A binder for this site on the cysteine protease YraA has to cover exposed hydrophobic side chains while accommodating the aspartates, basic residues and hydroxyl groups around them. Burying nonpolar surface is generally favorable, but a polar group that loses its water needs a new partner.

Target sequence: MGSTLTGRAVAMLAADGVEQVELVEPRKAVEAEGGTVTLLSISPGEIQAMNSDLNPADKFPVDRVVSDASAGEFDALILPGGTINPDKLRLDESAVGFVRDFFASGKPVGVICHGPITLIEAGVAKGRTLTSYPSIRTDLRNAGANVVDQEVVNDNGLVSSRNPDDLPAFCAKIVEEFAEGKHRVHDEGATA

Starting minibinder, 63 residues: RTEQEKENIRIYEDQLREYQGLAERIDRLYAAGEVTEAFYRDFKGHLERLVRMVRESLRKARQ

Predicted complex (target, then binder):
Amino acid sequence: MGSTLTGRAVAMLAADGVEQVELVEPRKAVEAEGGTVTLLSISPGEIQAMNSDLNPADKFPVDRVVSDASAGEFDALILPGGTINPDKLRLDESAVGFVRDFFASGKPVGVICHGPITLIEAGVAKGRTLTSYPSIRTDLRNAGANVVDQEVVNDNGLVSSRNPDDLPAFCAKIVEEFAEGKHRVHDEGATA
Amino acid sequence: RTEQEKENIRIYEDQLREYQGLAERIDRLYAAGEVTEAFYRDFKGHLERLVRMVRESLRKARQ
């Protein structure tokens, strides 16, 4: 067990429909380095994760309802993907507000696959360089993001990747960035 | 029509096919008894909303 992230409180924000490996692998990577991961969601109880978008996988206990949490409680944020998960998050005002507040703080964020949809809804994608699952790249461009097709992208603490195949690179990069901590606040994305 | 505009239309067309395919898959899972009615209704509703959103995006992109 490493110690690179000892003392770091990491929020993971996800709802039903999250791609299971995109929840499990980043949590495992953070915990292996001594960090603590708190699962936030839009409702209490459990969330239903999926394999390949719609094949039910495991259920995961919700540690905190996002409406009862504050971005100031956490040092870093992870937004996993899945097709349905980000759609549920973008419809929840507390989830969107939490993401917006987190970006305003300049603290590091990891987002993967369809997860960047929530950044669009929060109004924090403009001017940022990131990657994503291919089918949402037009939405990101229309929101003003600089979209690239790369295994992992780090834009001043905003780490992004495309799909489950990118998870090794994604996990390594978020461990690095979460250990480095806070970056300068982005005027175009964080203050919207 | 620019090359980026053509690419955006292709991406939206792919996105539409993706969401429609997922909607058909969840119908099959439900018919086979592999998901509950509550799961089916919830996820199918989101997929139908996504299909409507992509159709509107595609309509605007083709203008």

The binder met this surface with two helices, and each mutant was built on the running best and compared with it. All structures and binding effects described here were computed, so none should be taken as an experimental result.

## Mutant 1: position 43

The first substitution was phenylalanine 43 to tryptophan, in the second helix. The phenyl ring lay against the target's Asp16, Gly17, Met50, Leu54 and Ile84. The change was predicted to be tolerated, with no real advantage, and the starting design remained the running best. Tryptophan touched the same residues, suggesting that this patch had room for a larger ring but nothing more to offer it.

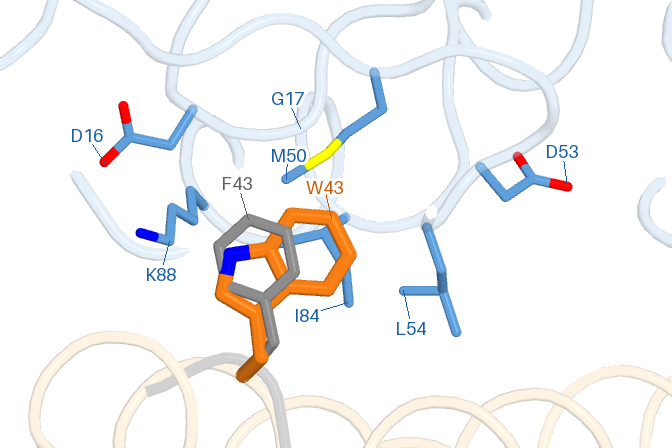
Phenylalanine 43 to tryptophan, with the old side chain gray, the new one orange, and target residues including Met50, Leu54 and Ile84 blue. Only one of the repeated predictions is pictured each time, with dashes for its possible hydrogen bonds; some don't hold up in repeat predictions, and the text doesn't count them.

## Mutant 2: position 50

Leucine 50, which rested on the target's Asp87, was changed to methionine. The result was a large predicted loss, and leucine stayed. The mutant could not be placed reliably on the target. Perhaps branched leucine supplied a shape that flexible methionine could not, although its modest contact hardly explained so large an effect.

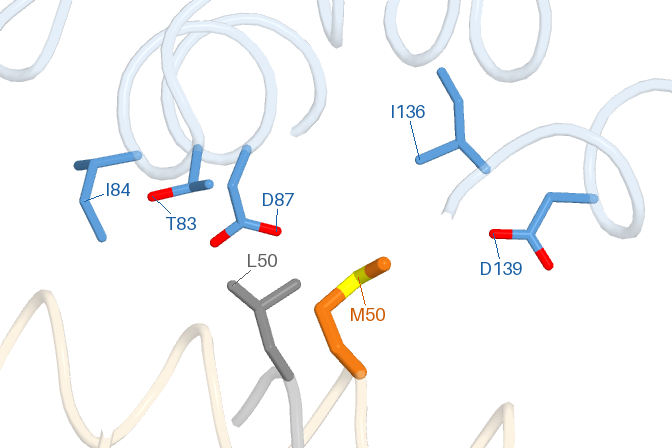
Leucine 50 to methionine, with target residues including Thr83, Ile84 and Asp87.

## Mutant 3: positions 22 and 25

This mutant combined leucine 22 to valine with arginine 25 to lysine. Leu22 touched the target's Asp53, Leu54 and Thr83, while Arg25 lay on Leu54 and hydrogen-bonded to the Ser52 backbone. The pair was computed to be strongly unfavorable and was dropped. No dependable bound structure emerged. Both replacements shortened the side chain and may have uncovered Leu54, but neither could be blamed individually.

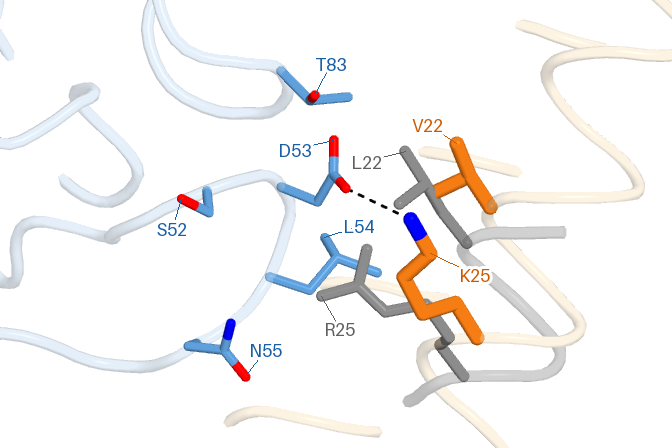
Leucine 22 to valine and arginine 25 to lysine, near the target's Ser52, Asp53, Leu54 and Thr83.

## Mutant 4: positions 11 and 29

Next came isoleucine 11 to glutamate and leucine 29 to lysine, both in the first helix. The original side chains touched the target's Ser135 and Leu54, respectively. Together the substitutions gave a predicted gain, making this the running best.

Glu11 formed a salt bridge with the target's Arg141 and hydrogen-bonded to the side chain and backbone of Thr138. Lys29 kept the Leu54 contact and added a hydrogen bond to Asn55. The binder's Glu18 also no longer sat near the like-charged target Asp53. Better pairing of polar groups probably contributed, though the credit belonged to the pair.

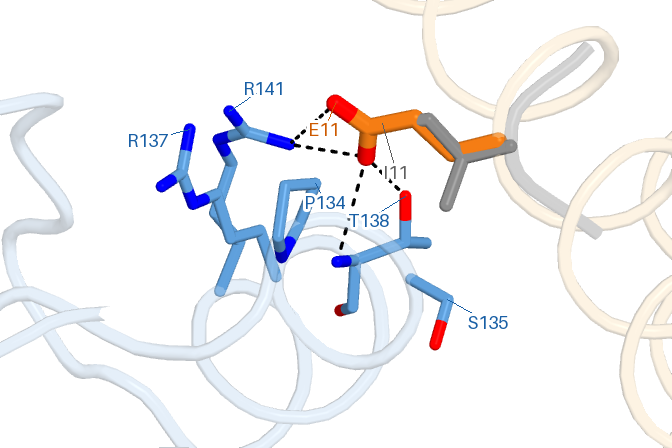
Isoleucine 11 to glutamate, with the target's Ser135, Thr138 and Arg141.

## Mutant 5: position 49

Arginine 49 was changed to methionine. The arginine formed a salt bridge with the target's Asp87 and leaned on Leu91, but also sat near the positively charged Arg90. Its replacement was expected to hurt binding and was not kept. Met49 found no lasting partner, and although the binder's Met53 now touched Arg90, its Asn8 lost a hydrogen bond to the target's Thr138. Arginine's contacts apparently outweighed any repulsion.

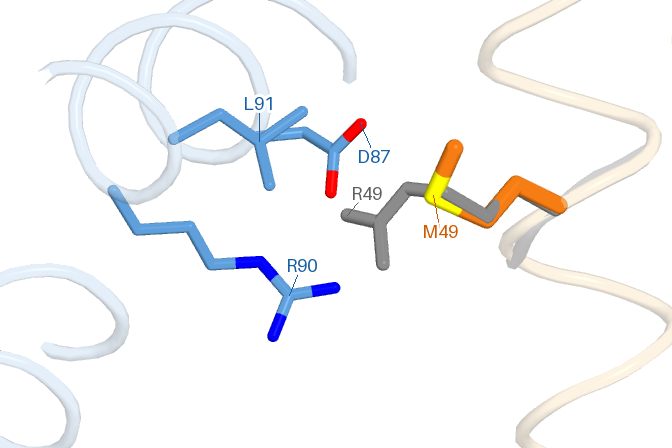
Arginine 49 to methionine, beside the target's Asp87, Arg90 and Leu91.

## Mutant 6: position 46

Histidine 46 to asparagine replaced a ring that nestled against the target's Ile84, Asp87 and Lys88 and hydrogen-bonded to Asp87. This was predicted to be severely damaging, so histidine was retained. Asparagine still touched Ile84 and Lys88 but lost Asp87, and several first-helix contacts disappeared too. The shorter amide probably could not reproduce the ring's reach and geometry.

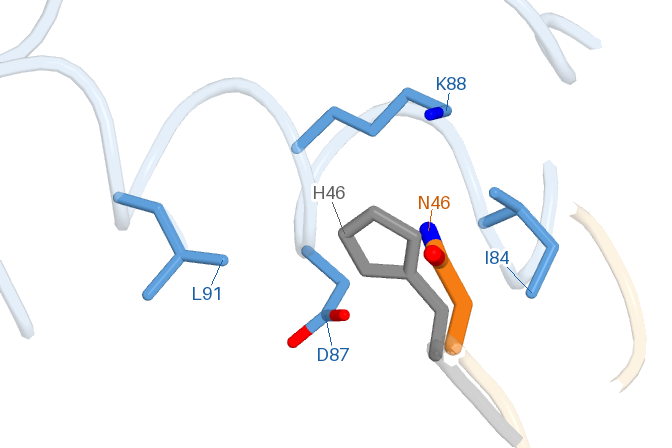
Histidine 46 to asparagine, with the target's Ile84, Asp87 and Lys88.

## Mutant 7: position 49

Arginine 49 to tyrosine put an aromatic ring in place of the side chain that engaged the target's Asp87 and Leu91. A large predicted loss followed, and arginine stayed. Tyrosine only grazed Asp87, the binder's His46 stopped packing against that residue, and Asn8 again lost its bond to the target's Thr138. As with methionine, a neutral side chain seemed a poor exchange for the salt bridge.

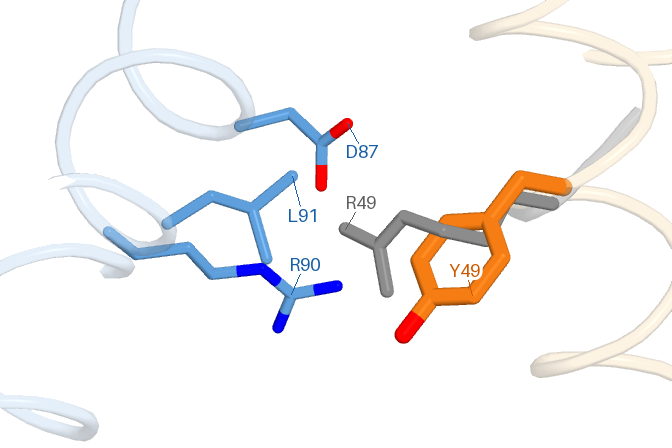
Arginine 49 to tyrosine, beside the target's Asp87, Arg90 and Leu91.

## Mutant 8: positions 7 and 18

Glutamate 7 to alanine was paired with glutamate 18 to proline. Glu7 only brushed the target's Arg141, whereas Glu18 hydrogen-bonded to His114 and Ser135. The combination was computed to be highly unfavorable and was discarded.

Ala7 had no persistent contact, and Pro18 just reached the target's Tyr133. The binder shifted, with its Tyr19 taking over the bonds to His114 and Ser135 while Asn8 and Glu11 lost contacts with the target's Thr138. Proline, lacking a backbone amide hydrogen, may have distorted the helix, but it was not tested alone.

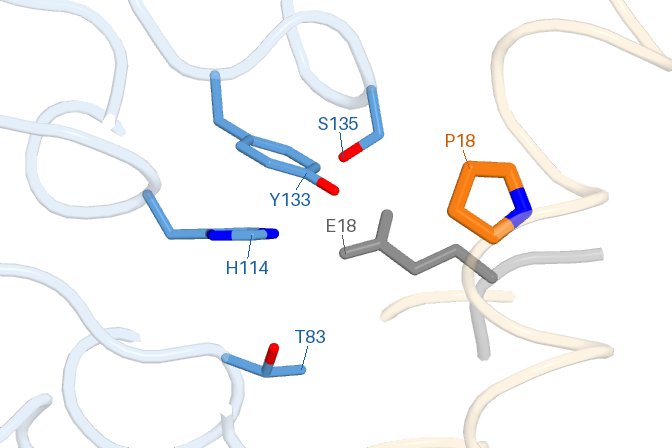
Glutamate 18 to proline, with the target's His114, Tyr133 and Ser135.

## Mutant 9: positions 7 and 29

Here the substitutions were glutamate 7 to leucine and lysine 29 back to leucine. Glu7 skimmed the target's Arg141, and Lys29 engaged Leu54 and Asn55. Predicted binding was essentially unchanged, so the running best stood. Leu7 lightly touched Thr138 and Arg141, while Leu29 kept only Leu54. The Asn55 bond thus looked dispensable, hinting that Glu11 mattered more in mutant 4, unless Leu7 was compensating here.

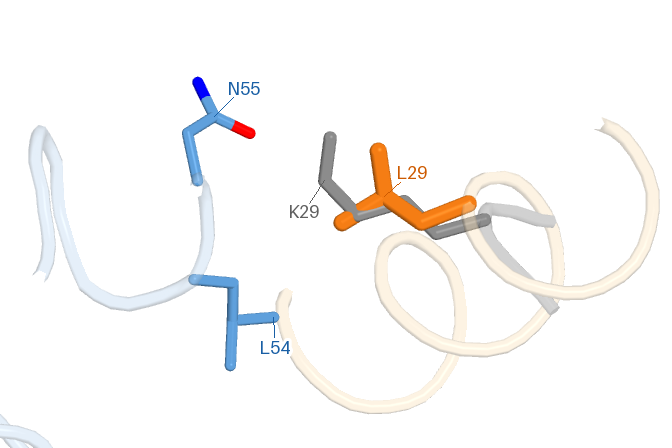
Lysine 29 to leucine, next to the target's Leu54 and Asn55.

## Mutant 10: positions 7 and 42

Glutamate 7 to serine accompanied aspartate 42 to tryptophan. Glu7 had its marginal contact with the target's Arg141, and Asp42 formed a salt bridge with Lys88 despite lying near Asp16. The mutant was expected to hurt binding badly and was set aside. It yielded no trustworthy bound arrangement. Trading a salt bridge for a bulky ring was a plausible cause, though serine could also have weakened the first helix.

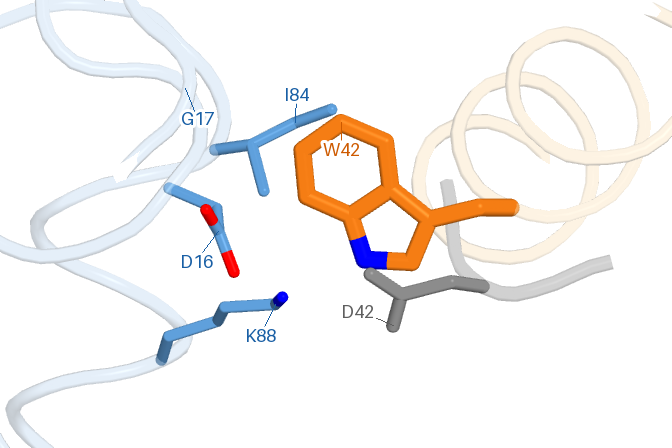
Aspartate 42 to tryptophan, with the target's Asp16, Gly17, Ile84 and Lys88.

## Mutant 11: position 47

Leucine 47, which in the running best touched only the target's Ile84, was changed to tryptophan. This was predicted to be advantageous and was carried forward. The indole kept Ile84, extended to Asp53 and Leu54, and hydrogen-bonded to Thr83, although the binder's Arg25 lost its bond to the target's Ser52. A broad ring bearing an NH donor appeared well suited to a hydrophobic patch with a hydroxyl at its edge.

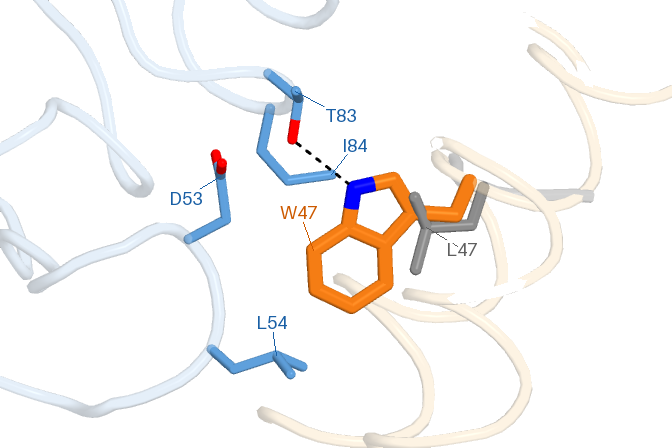
Leucine 47 to tryptophan, among the target's Asp53, Leu54, Thr83 and Ile84.

## Mutant 12: positions 12 and 47

Tyrosine 12 to tryptophan was combined with tryptophan 47 back to leucine. Tyr12 lay on the target's Thr138 and hydrogen-bonded to Asp139 and Asn142, while Trp47 spanned Asp53, Leu54, Thr83 and Ile84. The outcome was a predicted loss, and neither substitution was kept. Trp12 held Thr138 and Asp139 but missed Asn142, and Leu47 reached only Ile84. Undoing the previous gain could have accounted for this, leaving the effect of Trp12 uncertain.

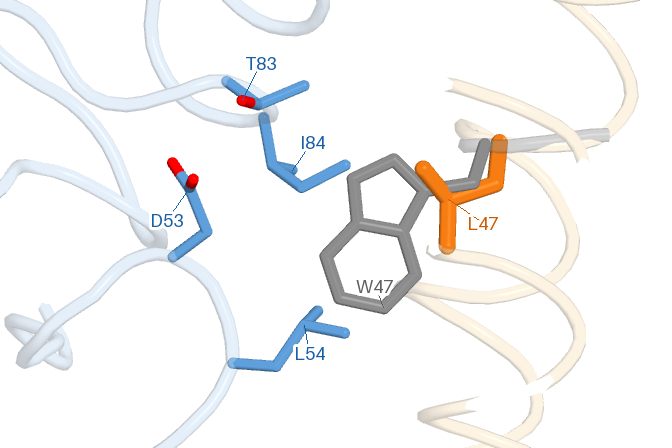
Tryptophan 47 to leucine, among the target's Asp53, Leu54, Thr83 and Ile84.

## Mutant 13: positions 11 and 50

This mutant carried glutamate 11 to valine and leucine 50 to tyrosine. Glu11 had bonded to the target's Thr138 and Arg141, and Leu50 had rested on Asp87. Predicted to be very damaging, the pair was rejected. Its placement on the target was too uncertain to assign contacts. Valine could not supply glutamate's polar interactions, and tyrosine may have fitted poorly where methionine had also been unfavorable.

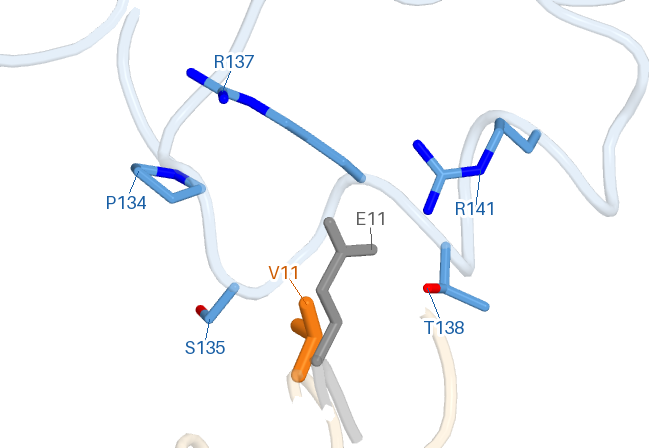
Glutamate 11 to valine, overlaid on the earlier design's pose, with the target's Ser135, Thr138 and Arg141.

## Mutant 14: positions 31 and 54

Alanine 31 to glutamate and valine 54 to threonine altered binder residues that had no sustained contact with the target. The pair was computed to be favorable and joined the running best. Neither new side chain engaged the target either. Elsewhere, the binder's Tyr12 gained packing against the target's Asp139, and Gln15 gained a hydrogen bond to the target's Ser135 backbone. Any effect was presumably indirect, and the contacts did not reveal how it arose.

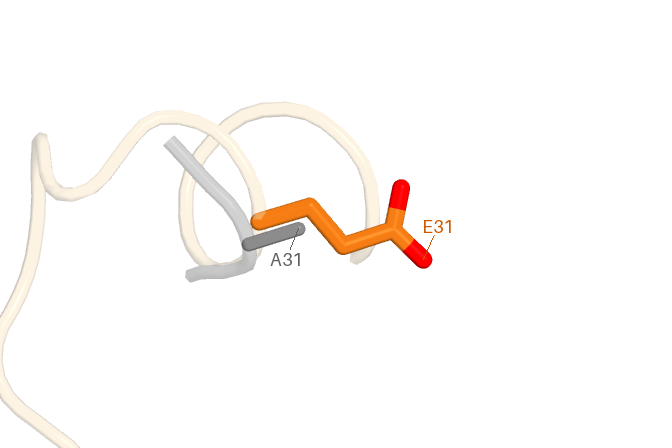
Alanine 31 to glutamate, with no target residue near enough to show.

## Mutant 15: positions 4 and 18

Glutamine 4 to glutamate came with glutamate 18 to tyrosine. Gln4 lay against the target's Arg141, and Glu18 hydrogen-bonded to His114 and Ser135. A predicted loss left the running best unchanged. Glu4 scarcely reached Arg141 despite its opposite charge, while Tyr18 moved to Asp53 and Thr83, hydrogen-bonding to the former. Among other losses, the binder's Gln15 gave up its bond to the target's Asp139. The new contacts seemingly did not repay those surrendered.

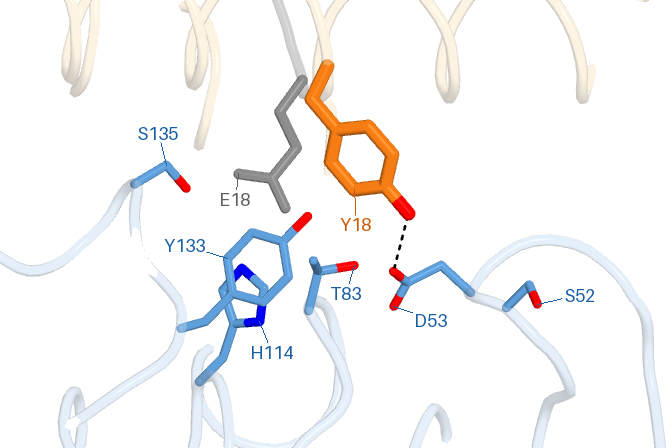
Glutamate 18 to tyrosine, with the target's Asp53, Thr83, His114 and Ser135.

## Mutant 16: positions 8 and 12

The substitutions were asparagine 8 to tyrosine and tyrosine 12 to arginine. Asn8 hydrogen-bonded to the target's Thr138 and Arg141, and Tyr12 to Asp139 and Asn142. This combination was expected to hurt greatly and was not adopted. Both new residues touched Thr138, and Arg12 formed a salt bridge with Asp139, but the bonds from position 8 and the link to Asn142 vanished. The binder's Glu11 also lost its bond to the Thr138 backbone. A new charge pair apparently could not replace that network.

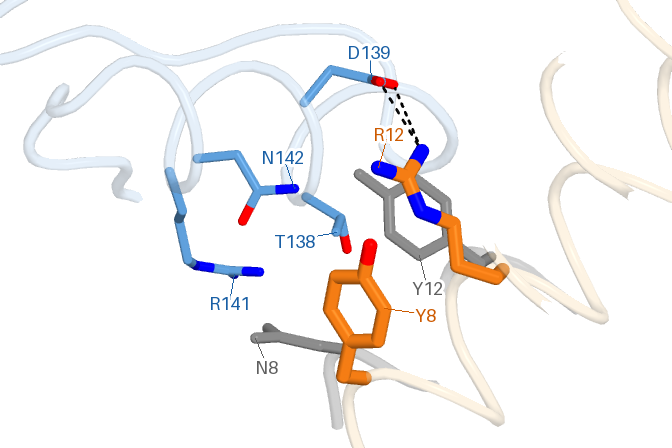
Asparagine 8 to tyrosine and tyrosine 12 to arginine, with the target's Thr138, Asp139, Arg141 and Asn142.

## The overall best and what the predictions favored

Mutant 14 was the overall best, a large predicted gain over the start, with a confidently modelled interface. It carried isoleucine 11 to glutamate, leucine 29 to lysine, alanine 31 to glutamate, leucine 47 to tryptophan and valine 54 to threonine.

Final sequence: RTEQEKENIREYEDQLREYQGLAERIDRKYEAGEVTEAFYRDFKGHWERLVRMTRESLRKARQ

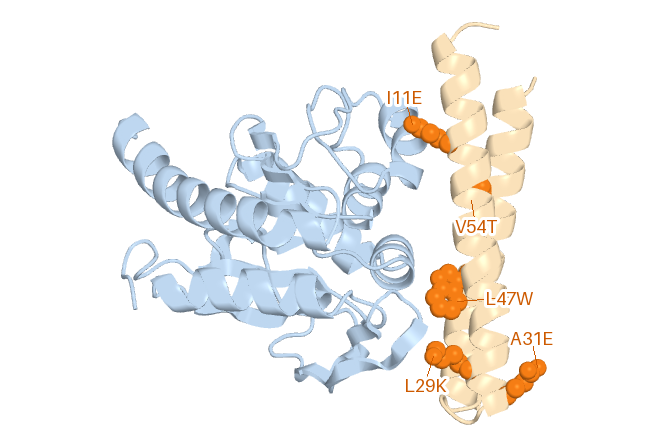
The whole final complex, with the target pale blue, the binder pale orange, and side chains that differ from the start as orange spheres.

The predictions favored a hydrophobic center over the target's Met50, Leu54 and Ile84, supplied by binder residues including Leu22, an aromatic ring at 43 and tryptophan at 47, the only gain traced to a single substitution. Around the target's Asp87 and Lys88, they favored histidine at 46, positively charged arginine at 49, leucine at 50 and, less certainly, aspartate at 42.

Along the first helix, the preference was for well-placed polar groups: Asn8, Glu11, Tyr12 and Gln15 facing the target's stretch from Ser135 to Asn142, and Glu18 facing His114 and Ser135. That evidence came from contacts and paired substitutions, so it supported the network more firmly than any member. Binder positions 7 and 29 looked more permissive.

The changes to avoid, by these predictions, were proline within the first helix, shorter side chains at 22 and 25 together, and giving up an established salt bridge or hydrogen-bond network for hydrophobic bulk, even where a like charge sat nearby.